Tuning a nanobody against a nucleotidyltransferase domain

The target was a polymerase beta nucleotidyltransferase domain-containing protein.

Target sequence: MISEKDKEIIIKYSKKYNVSSVILFGSSTRNDRESNDIDIGVKGIEPGLFFDFYAELYKNLSKPVDLIDLSKKSLFSKLVEKRGIRIYGCSCYR

Starting nanobody, numbered sequentially rather than by an antibody scheme: QVQLQESGGGLVQAGGSLRLSCAVSGSIFSSYRYGWYRQAPGKQREFVASINIFGLTAYRDSVKGRFTISRDNAKNTVYLQMNSLKPEDTAVYYCNAKLFLVYYTGDRPDYWGQGTQVTVSS

Predicted complex (target, then binder):
């Protein structure tokens, strides 16, 4: 799992960029060991702001972030939405 | 297939400097995020430094101001300049590569080198 400090940072920038939701996935959802990076998916971010949001997170988190845009549906994005941990927003927004 | 070869490790006295290199082959160098991680005996591997495809860097708090990560796209090489070394920096240092993608459509493996030993004597 990610630290409370990193979670607060993600929520701060999610609000700043007016994103609909953020979902933690991959090794970052494990409680039994520290992950090498922070894997998150984002929904409902304005076109053109994705890389600015990525840059803010990269600069401020304690580990490198891997940010994916969940707006394009795939088997992987469906798995992230189904099995990931939502840390910001709600699942009702598109 | 991405291959990573670390070099530049060794024994150094506290306060000294080392420069680690990570030679990258087998893929498009500029498409990857690179990082340095370290593992001391009996401890979990920990993040040290990273540099993404845009040149943005991140550092573990305990190495900020002492360590500098850089990438040379012409030489397909990632560097870690380590200054003001302390005994607690003693570890095996690993180079890591991860492909940058905005959308995932399948598995995306991490690539790791074999590691290079850094030993800082007091």
């Amino acid at each position: 799992m990610i630290s409370e400090k990193d979670k607060e940072i993600i929520i701060k920038y999610s609000k700043k960029y007016n994103v609909s939701s953020v979902i933690l996935f991959g090794s970052s959802t494990r409680n039994d060991r520290e992950s090498n990076d922070i894997d998150i998916g984002v929904k409902g971010i304005e076109p053109g702001l994705f890389f600015d949001f990525y840059a803010e997170l990269y600069k401020n988190l304690s580990k490198p972030v891997d940010l994916i845009d969940l707006s394009k549906k795939s088997l992987f994005s469906k798995l992230v939405e189904k099995r990931g941990i939502r840390i910001y927003g709600c699942s009702c927004y598109r | 297939q991405v291959q990573l070869q670390e070099s530049g490790g060794g024994l150094v006295q506290a306060g000294g400097s080392l420069r680690l290199s990570c030679a990258v082959s087998g893929s498009i160098f500029s498409s990857y995020r690179y990082g340095w991680y370290r593992q001391a005996p009996g401890k979990q591997r920990e993040f040290v430094a990273s540099i993404n495809i845009f040149g943005l860097t991140a550092y573990r708090d305990s190495v900020k101001g002492r360590f500098t990560i850089s990438r040379d796209n012409a030489k397909n090489t990632v560097y870690l300049q380590m200054n003001s070394l302390k005994p607690e920096d003693t570890a095996v240092y690993y180079c890591n590569a991860k492909l940058f993608l905005v959308y995932y459509t399948g598995d995306r493996p991490d690539y790791w080198g074999q590691g290079t030993q850094v030993t800082v004597s007091s």

No experiments stand behind these structures or binding outcomes; all are predictions.

1. The first variant carried L56→F/T105→V. In the starting nanobody, L56 in the CDR2 loop lay against the target's A55 and K59, while T105 in CDR3 grazed S74. Predicted binding improved, and this became the parent, the design to build on. The pose shifted, with F56 meeting the target's F51, Y54, A55 and Y58, and V105 reaching F76. Both replacements plausibly suited these aromatic surfaces, though their contributions could not be separated.

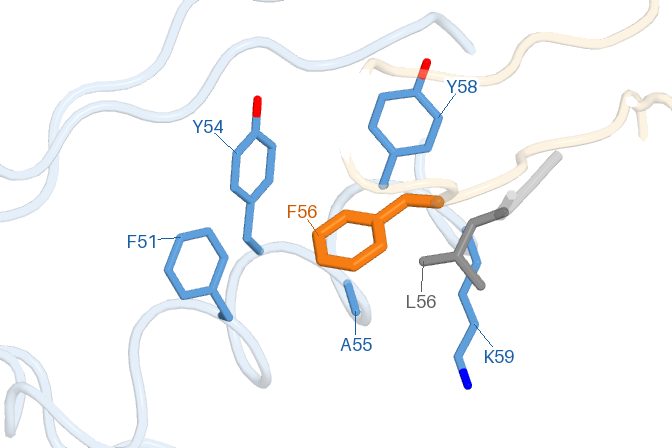
L56→F beside target F51, Y54, A55 and Y58, with the old side chain gray, the new one orange and target residues blue. Here and below, any dashes link polar atoms that lie close in one sampled model; the description keeps to bonds found in a majority of the models.

2. L101→N/R108→Q changed two CDR3 residues: L101 touched the target's F25, D66 and I68, and R108 formed salt bridges with its D39 and D66. Computed binding resembled that of the parent, which was kept. N101 only brushed I68, and Q108 found no lasting partner, suggesting that the old contacts added little net benefit.

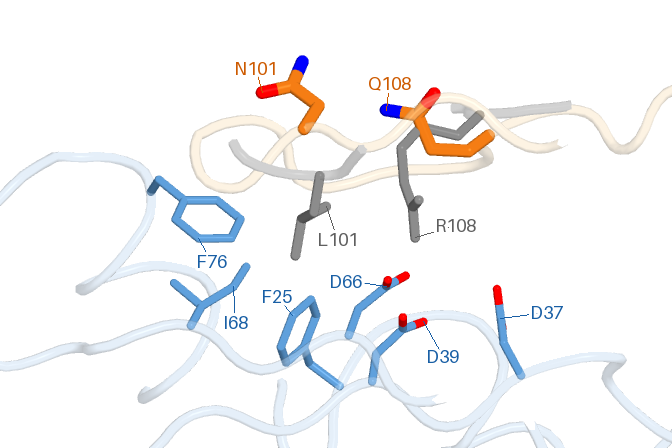
L101→N/R108→Q with target F25, D39, D66 and I68.

3. Next came F100→Y/V102→E in CDR3, where F100 skimmed the target's Y54 and D66 and V102 had no stable contact. The pair was predicted to make a tighter binder and was carried forward. Y100 lightly touched target Y54 and L67, while E102 formed a salt bridge with K72. The charge pair may have helped, but neither replacement was tested alone.

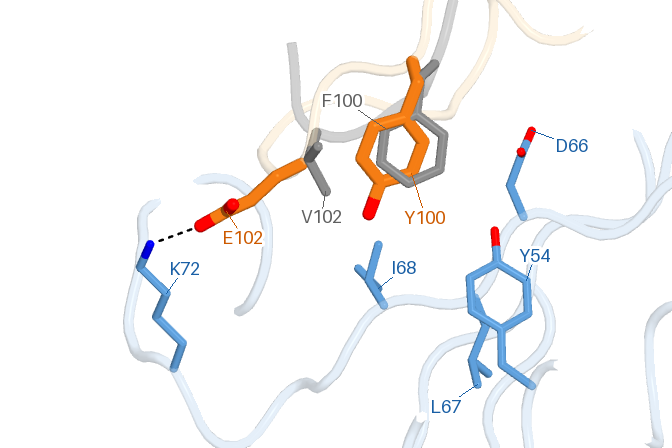
F100→Y/V102→E with target Y54, D66, L67 and K72.

4. F54→Y/R108→Y altered a CDR2 ring resting on the target's F51 and Y54, and the arginine paired with its D66. The modelled effect was to leave binding about as it was, so the parent stayed. The binder's new Y54 kept both aromatic neighbors, so the extra hydroxyl seemed tolerable. Y108 made no steady contact, while binder K98 gained a possibly compensating salt bridge with target D39.

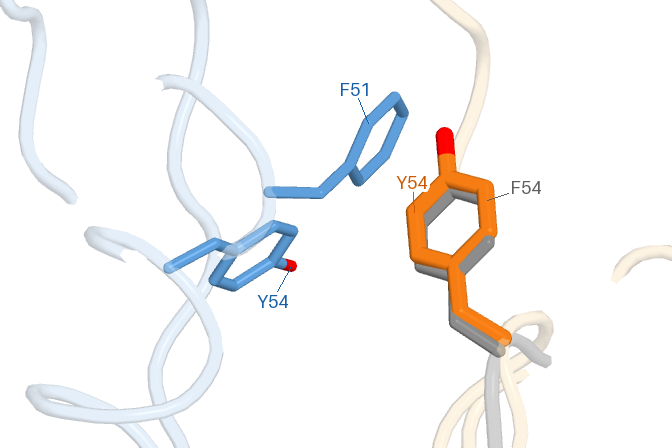
The binder's F54→Y beside target F51 and Y54.

5. F54→M/F56→L replaced both CDR2 phenylalanines, which together covered the target's F51, Y54, A55 and Y58. Afterward the nanobody was expected to bind less tightly, and the variant was dropped. M54 retained its partners, but L56 did not reach F51, and binder E102 lost its bridge to K72. Aliphatic chains probably matched this aromatic helix less well than flat rings did.

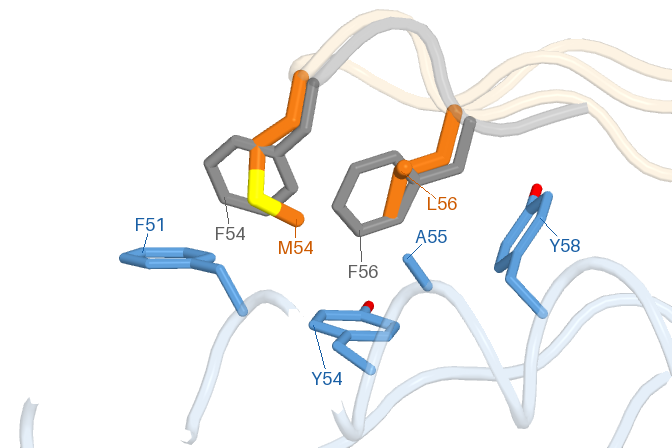
F54→M/F56→L with target F51, Y54, A55 and Y58.

6. F54→Q/F56→L exchanged the same two rings on the target's F51 to Y58 stretch, this time with a polar amide at position 54. Predicted binding worsened, and the parent remained. The nanobody adopted a different pose: Q54 lay against target I68 and D69, hydrogen bonding to the latter's backbone, and L56 met F50, F51, Y54 and L67. The rings may therefore have helped set the binder's orientation.

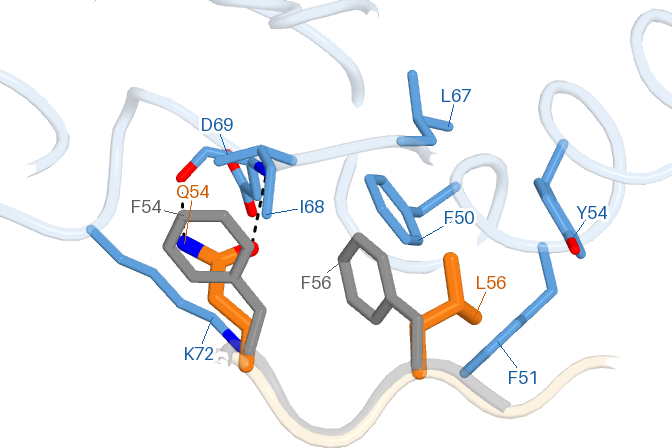
F54→Q/F56→L near target F51, Y54, I68 and D69, with the old binder laid onto the new pose.

7. R33→S/S50→T spanned two loops. R33 in CDR1 formed salt bridges with the target's D37 and D66, S50 in CDR2 hydrogen bonded to its Y58, and both leaned on Y58 and P64. Predicted binding trailed far behind that of the parent, which was retained. No reliable pose emerged. Serine could not supply arginine's charge, and threonine's extra methyl may have crowded its site; either could have been responsible.

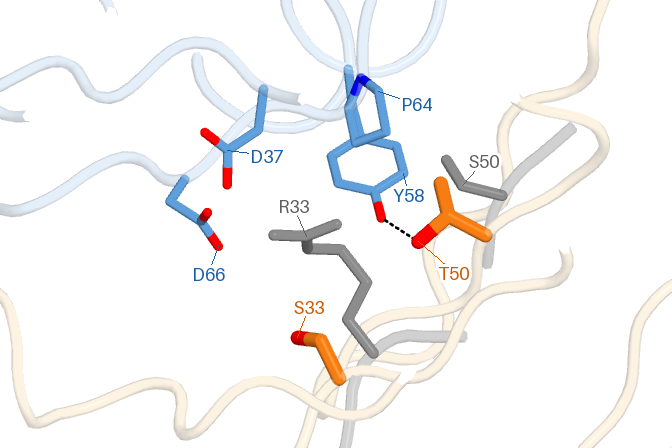
R33→S/S50→T with target D37, Y58, P64 and D66.

8. In I51→T/F56→I, the outgoing I51 only grazed the target's Y58, whereas F56 spanned F51, Y54, A55 and Y58. The replacements made a looser binder in the prediction and were not kept. T51 remained marginal, but I56 reached only A55 and Y58, and binder F47 and E102 lost touch with target S62 and K72, respectively. The smaller footprint again suggested a preference for a ring at 56.

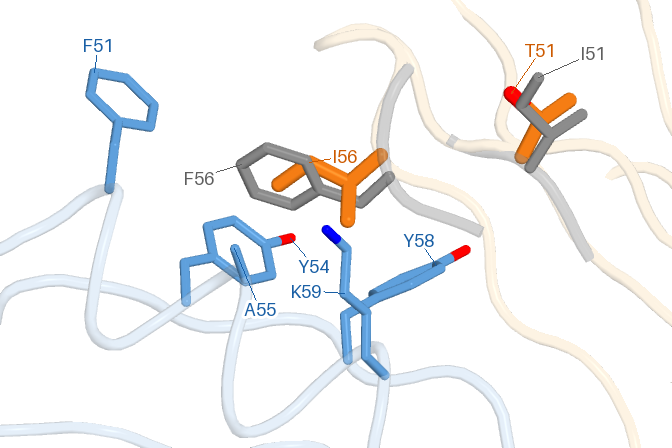
I51→T/F56→I with target F51, Y54, A55 and Y58.

9. V105→R/G106→H put larger side chains into CDR3. In the parent, V105 sat against the target's F25, D66 and F76, and G106 brushed F25, D39 and F76. The change left computed binding roughly as it was, and the parent stood. Neither new residue held a steady contact, and binder E102 lost its bridge to K72. The contacts did not explain why this cost so little.

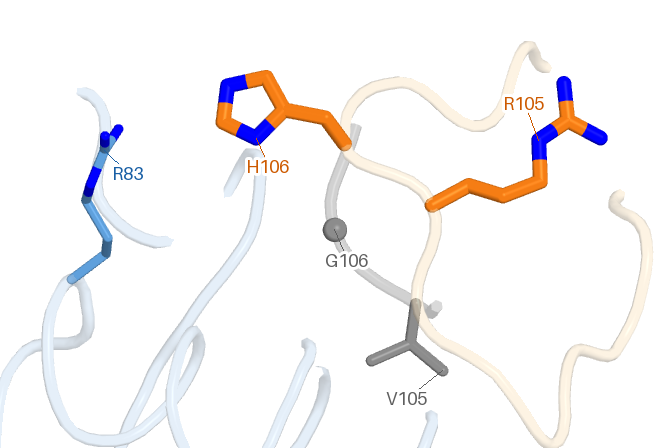
V105→R/G106→H near target R83, with the old binder laid onto the new pose.

10. R33→K/R108→S replaced two binder arginines, both paired with the target's D66 and R33 also with D37. This nanobody was expected to bind far less tightly and was set aside. It could not be placed with confidence. Since earlier variants had tolerated losing R108, R33→K was the likelier cause: lysine kept the charge but lacked the broad guanidinium group suited to bridging two carboxylates.

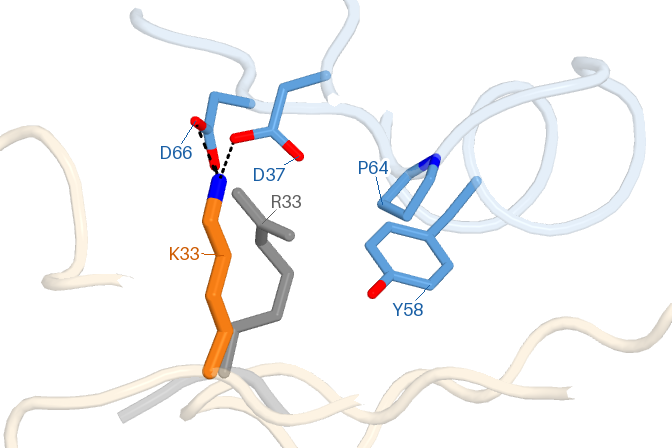
R33→K with target D37, Y58, P64 and D66.

11. I51→L/N52→Y changed neighbors in CDR2, where N52 rested on the target's Y58 and I51 scarcely reached it. Predicted binding worsened sharply, leaving the parent in place. With no trustworthy pose, there were no new contacts to read. Tyrosine may have been too large for the space beside Y58, although leucine could also have disturbed the loop.

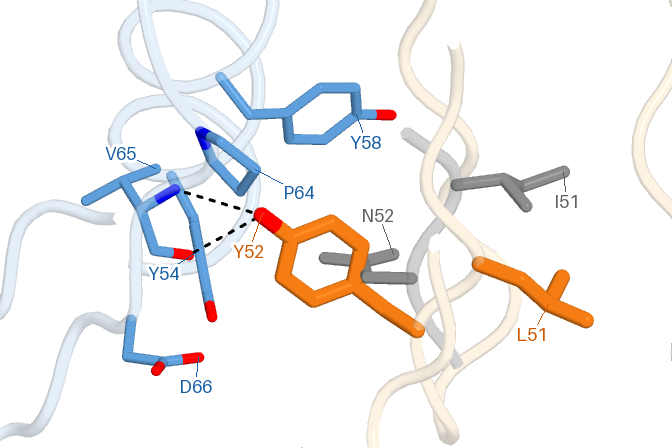
I51→L/N52→Y with target Y54, Y58, P64 and V65.

12. S50→Y/N52→S altered two small binder residues touching the target's Y58, including the serine hydrogen bonded to it. Modelled binding fell far short of the parent's, and the variant was discarded. No dependable complex was found. A bulky ring probably could not fit where serine had nestled against target Y58 and P64, though shortening N52 may have contributed.

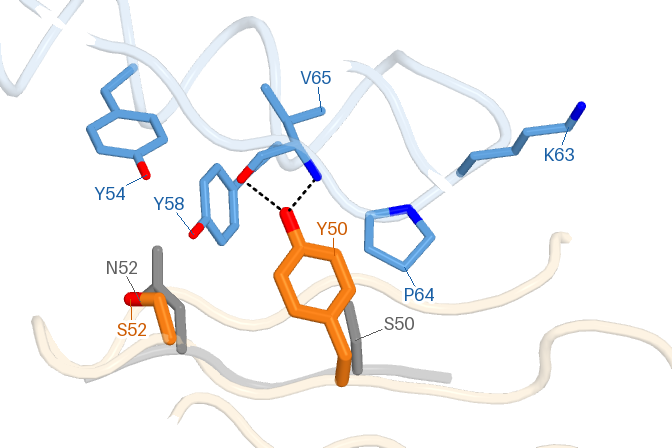
S50→Y/N52→S with target Y54, Y58, K63 and P64.

13. S50→M/F56→R replaced the serine beside the target's Y58 and P64 and the ring lying along its aromatic helix. The pair was predicted to make a much looser binder and was not adopted. The pose was unresolved. Methionine lacked serine's hydroxyl and needed more room, while arginine brought charge to a largely nonpolar patch, so both were plausible liabilities.

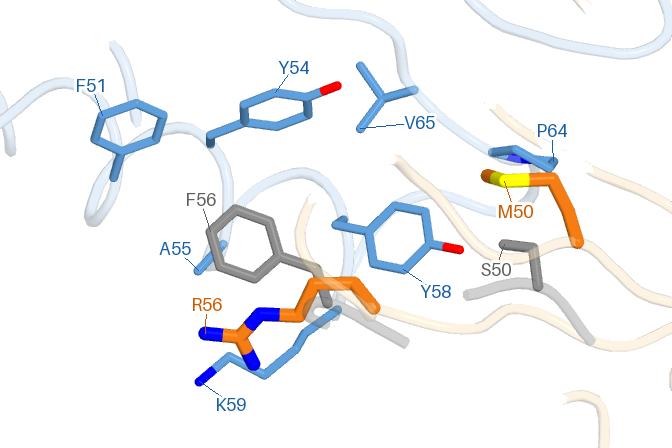
S50→M/F56→R with target F51, Y54, Y58 and P64.

14. S50→N/Y103→M changed the same serine, along with a CDR3 tyrosine that skimmed the target's F76. The computed effect was to weaken binding greatly, so the parent stayed. N50 still hydrogen bonded to target Y58, M103 still skimmed F76, and binder D107 gained a salt bridge with the target's R33. However, the binder's own R33, Y37 and F47 lost contacts with target Y58, N36 and S62, respectively. Even modest extra bulk at 50 may have unsettled its surroundings.

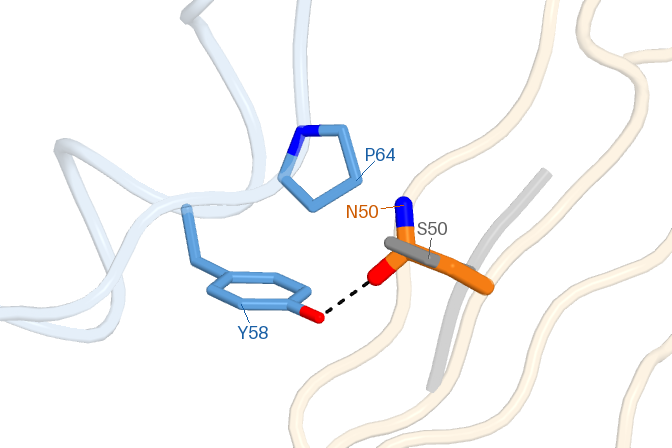
S50→N with target Y58 and P64.

15. N52→M/A58→Y enlarged two CDR2 residues that both pressed against the target's Y58. With these replacements the nanobody was expected to bind much less tightly, and neither was kept. No convincing pose was obtained. A reasonable inference was that the target's tyrosine needed a hollow lined by small residues, which the larger ones filled.

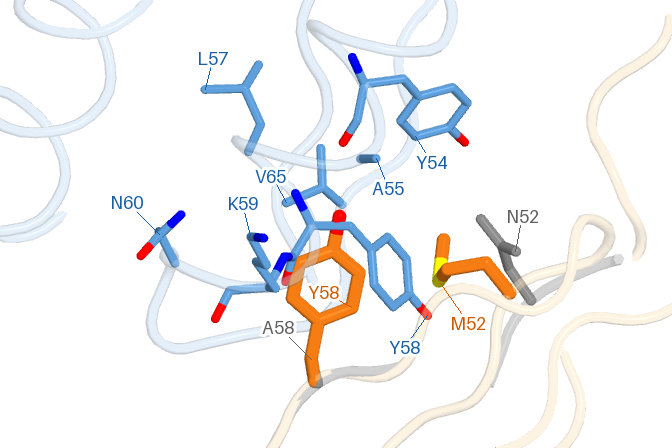
The binder's N52→M/A58→Y near target Y54, Y58 and K59, with the variant laid onto the parent's pose.

16. R33→K/E102→G altered the arginine bridging the target's D37 and D66 and the glutamate paired with its K72. Predicted binding worsened greatly, and the parent was retained. The binder's placement was uncertain. Losing E102 may have mattered, but a second steep decline with lysine at 33 strengthened the case for arginine itself.

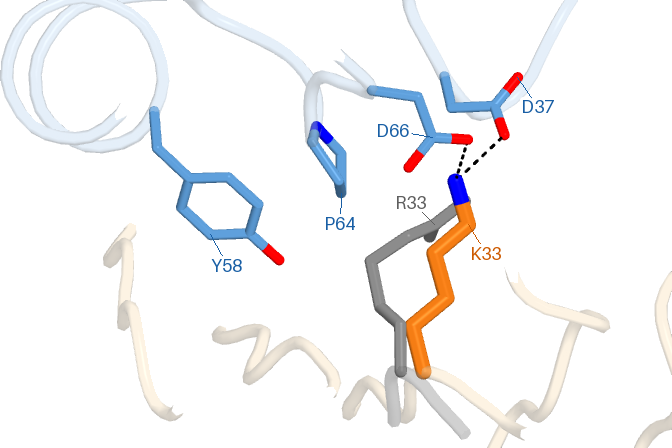
R33→K beside target D37, Y58, P64 and D66.

17. L101→G/D110→N changed two lightly engaged CDR3 residues: in this parent, L101 had no steady contact and D110 just reached the target's N36. Predicted binding surpassed that of the parent, and the variant took its place. N110 hydrogen bonded to target D37, and G101 brushed I68 and F76. Binder K98 gained salt bridges with D39 and D66, and Y100 settled against target Y54, while R108 lost D66 and F47 lost S62 and K63. Removing a negative charge near an acidic patch probably helped, and glycine may have let the loop resettle, but neither effect was isolated.

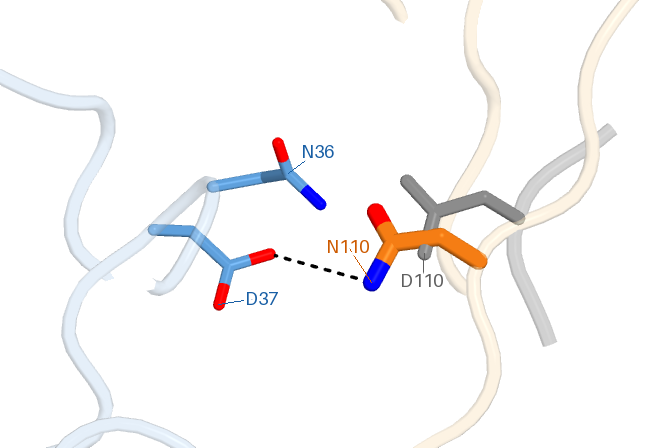
D110→N with target N36 and D37.

18. Y100→H/D107→A also fell in CDR3. Y100 lay against the target's Y54, D66 and I68 and hydrogen bonded to the L67 backbone, while D107 touched S27 and paired with R30. The replacements were predicted to make a far looser binder and were rejected. H100 only grazed Y54, A107 had no stable partner, and binder V105 lost its hold on G26, F76 and L79. The old residues had probably anchored the loop, singly or together.

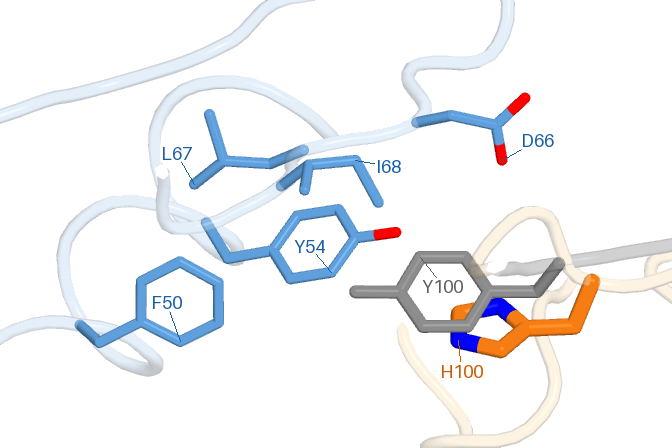
Y100→H with target Y54, D66, L67 and I68.

The best design was variant 17, which combined L56→F/T105→V, F100→Y/V102→E and L101→G/D110→N. It had a confidently modelled interface and was predicted to bind far better than the starting nanobody.

Final sequence: QVQLQESGGGLVQAGGSLRLSCAVSGSIFSSYRYGWYRQAPGKQREFVASINIFGFTAYRDSVKGRFTISRDNAKNTVYLQMNSLKPEDTAVYYCNAKLYGEYYVGDRPNYWGQGTQVTVSS

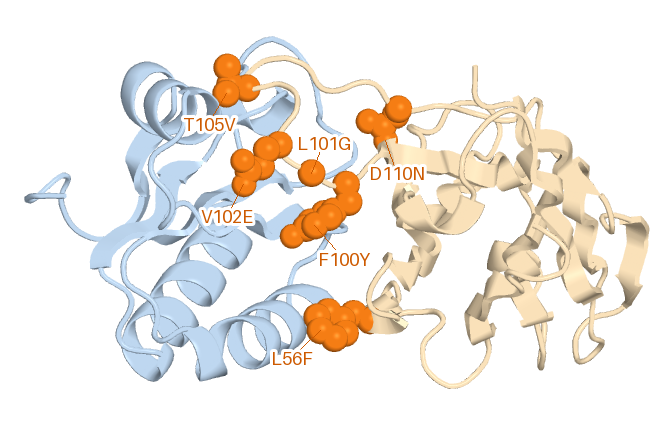
The final complex, with the target pale blue, the binder pale orange and side chains that differ from the start as orange spheres.

The predictions favored a binder that met the target's aromatic helix with both rings and room. Aromatic residues at binder positions 54 and 56 covered target F51, Y54, A55 and Y58, while the small S50, N52 and A58 surrounded target Y58. Against the acidic D37, D39 and D66, the favored arrangement was arginine at 33, supported by K98, which was never varied, and a neutral amide at 110.

In the rest of CDR3, the best model used Y100 for packing and a backbone hydrogen bond, glycine at 101, and an acidic D107 opposite target R30. E102 ended up against target I68 and F76, so its earlier salt bridge looked dispensable. Positions 105, 106 and 108 tolerated change, at least in earlier parents.

Because replacements always came in pairs, these preferences remained inferences. Within that limit, the predictions argued against replacing R33, even with lysine, enlarging residues 50, 52 or 58, removing the CDR2 rings, or giving up Y100 and D107 together.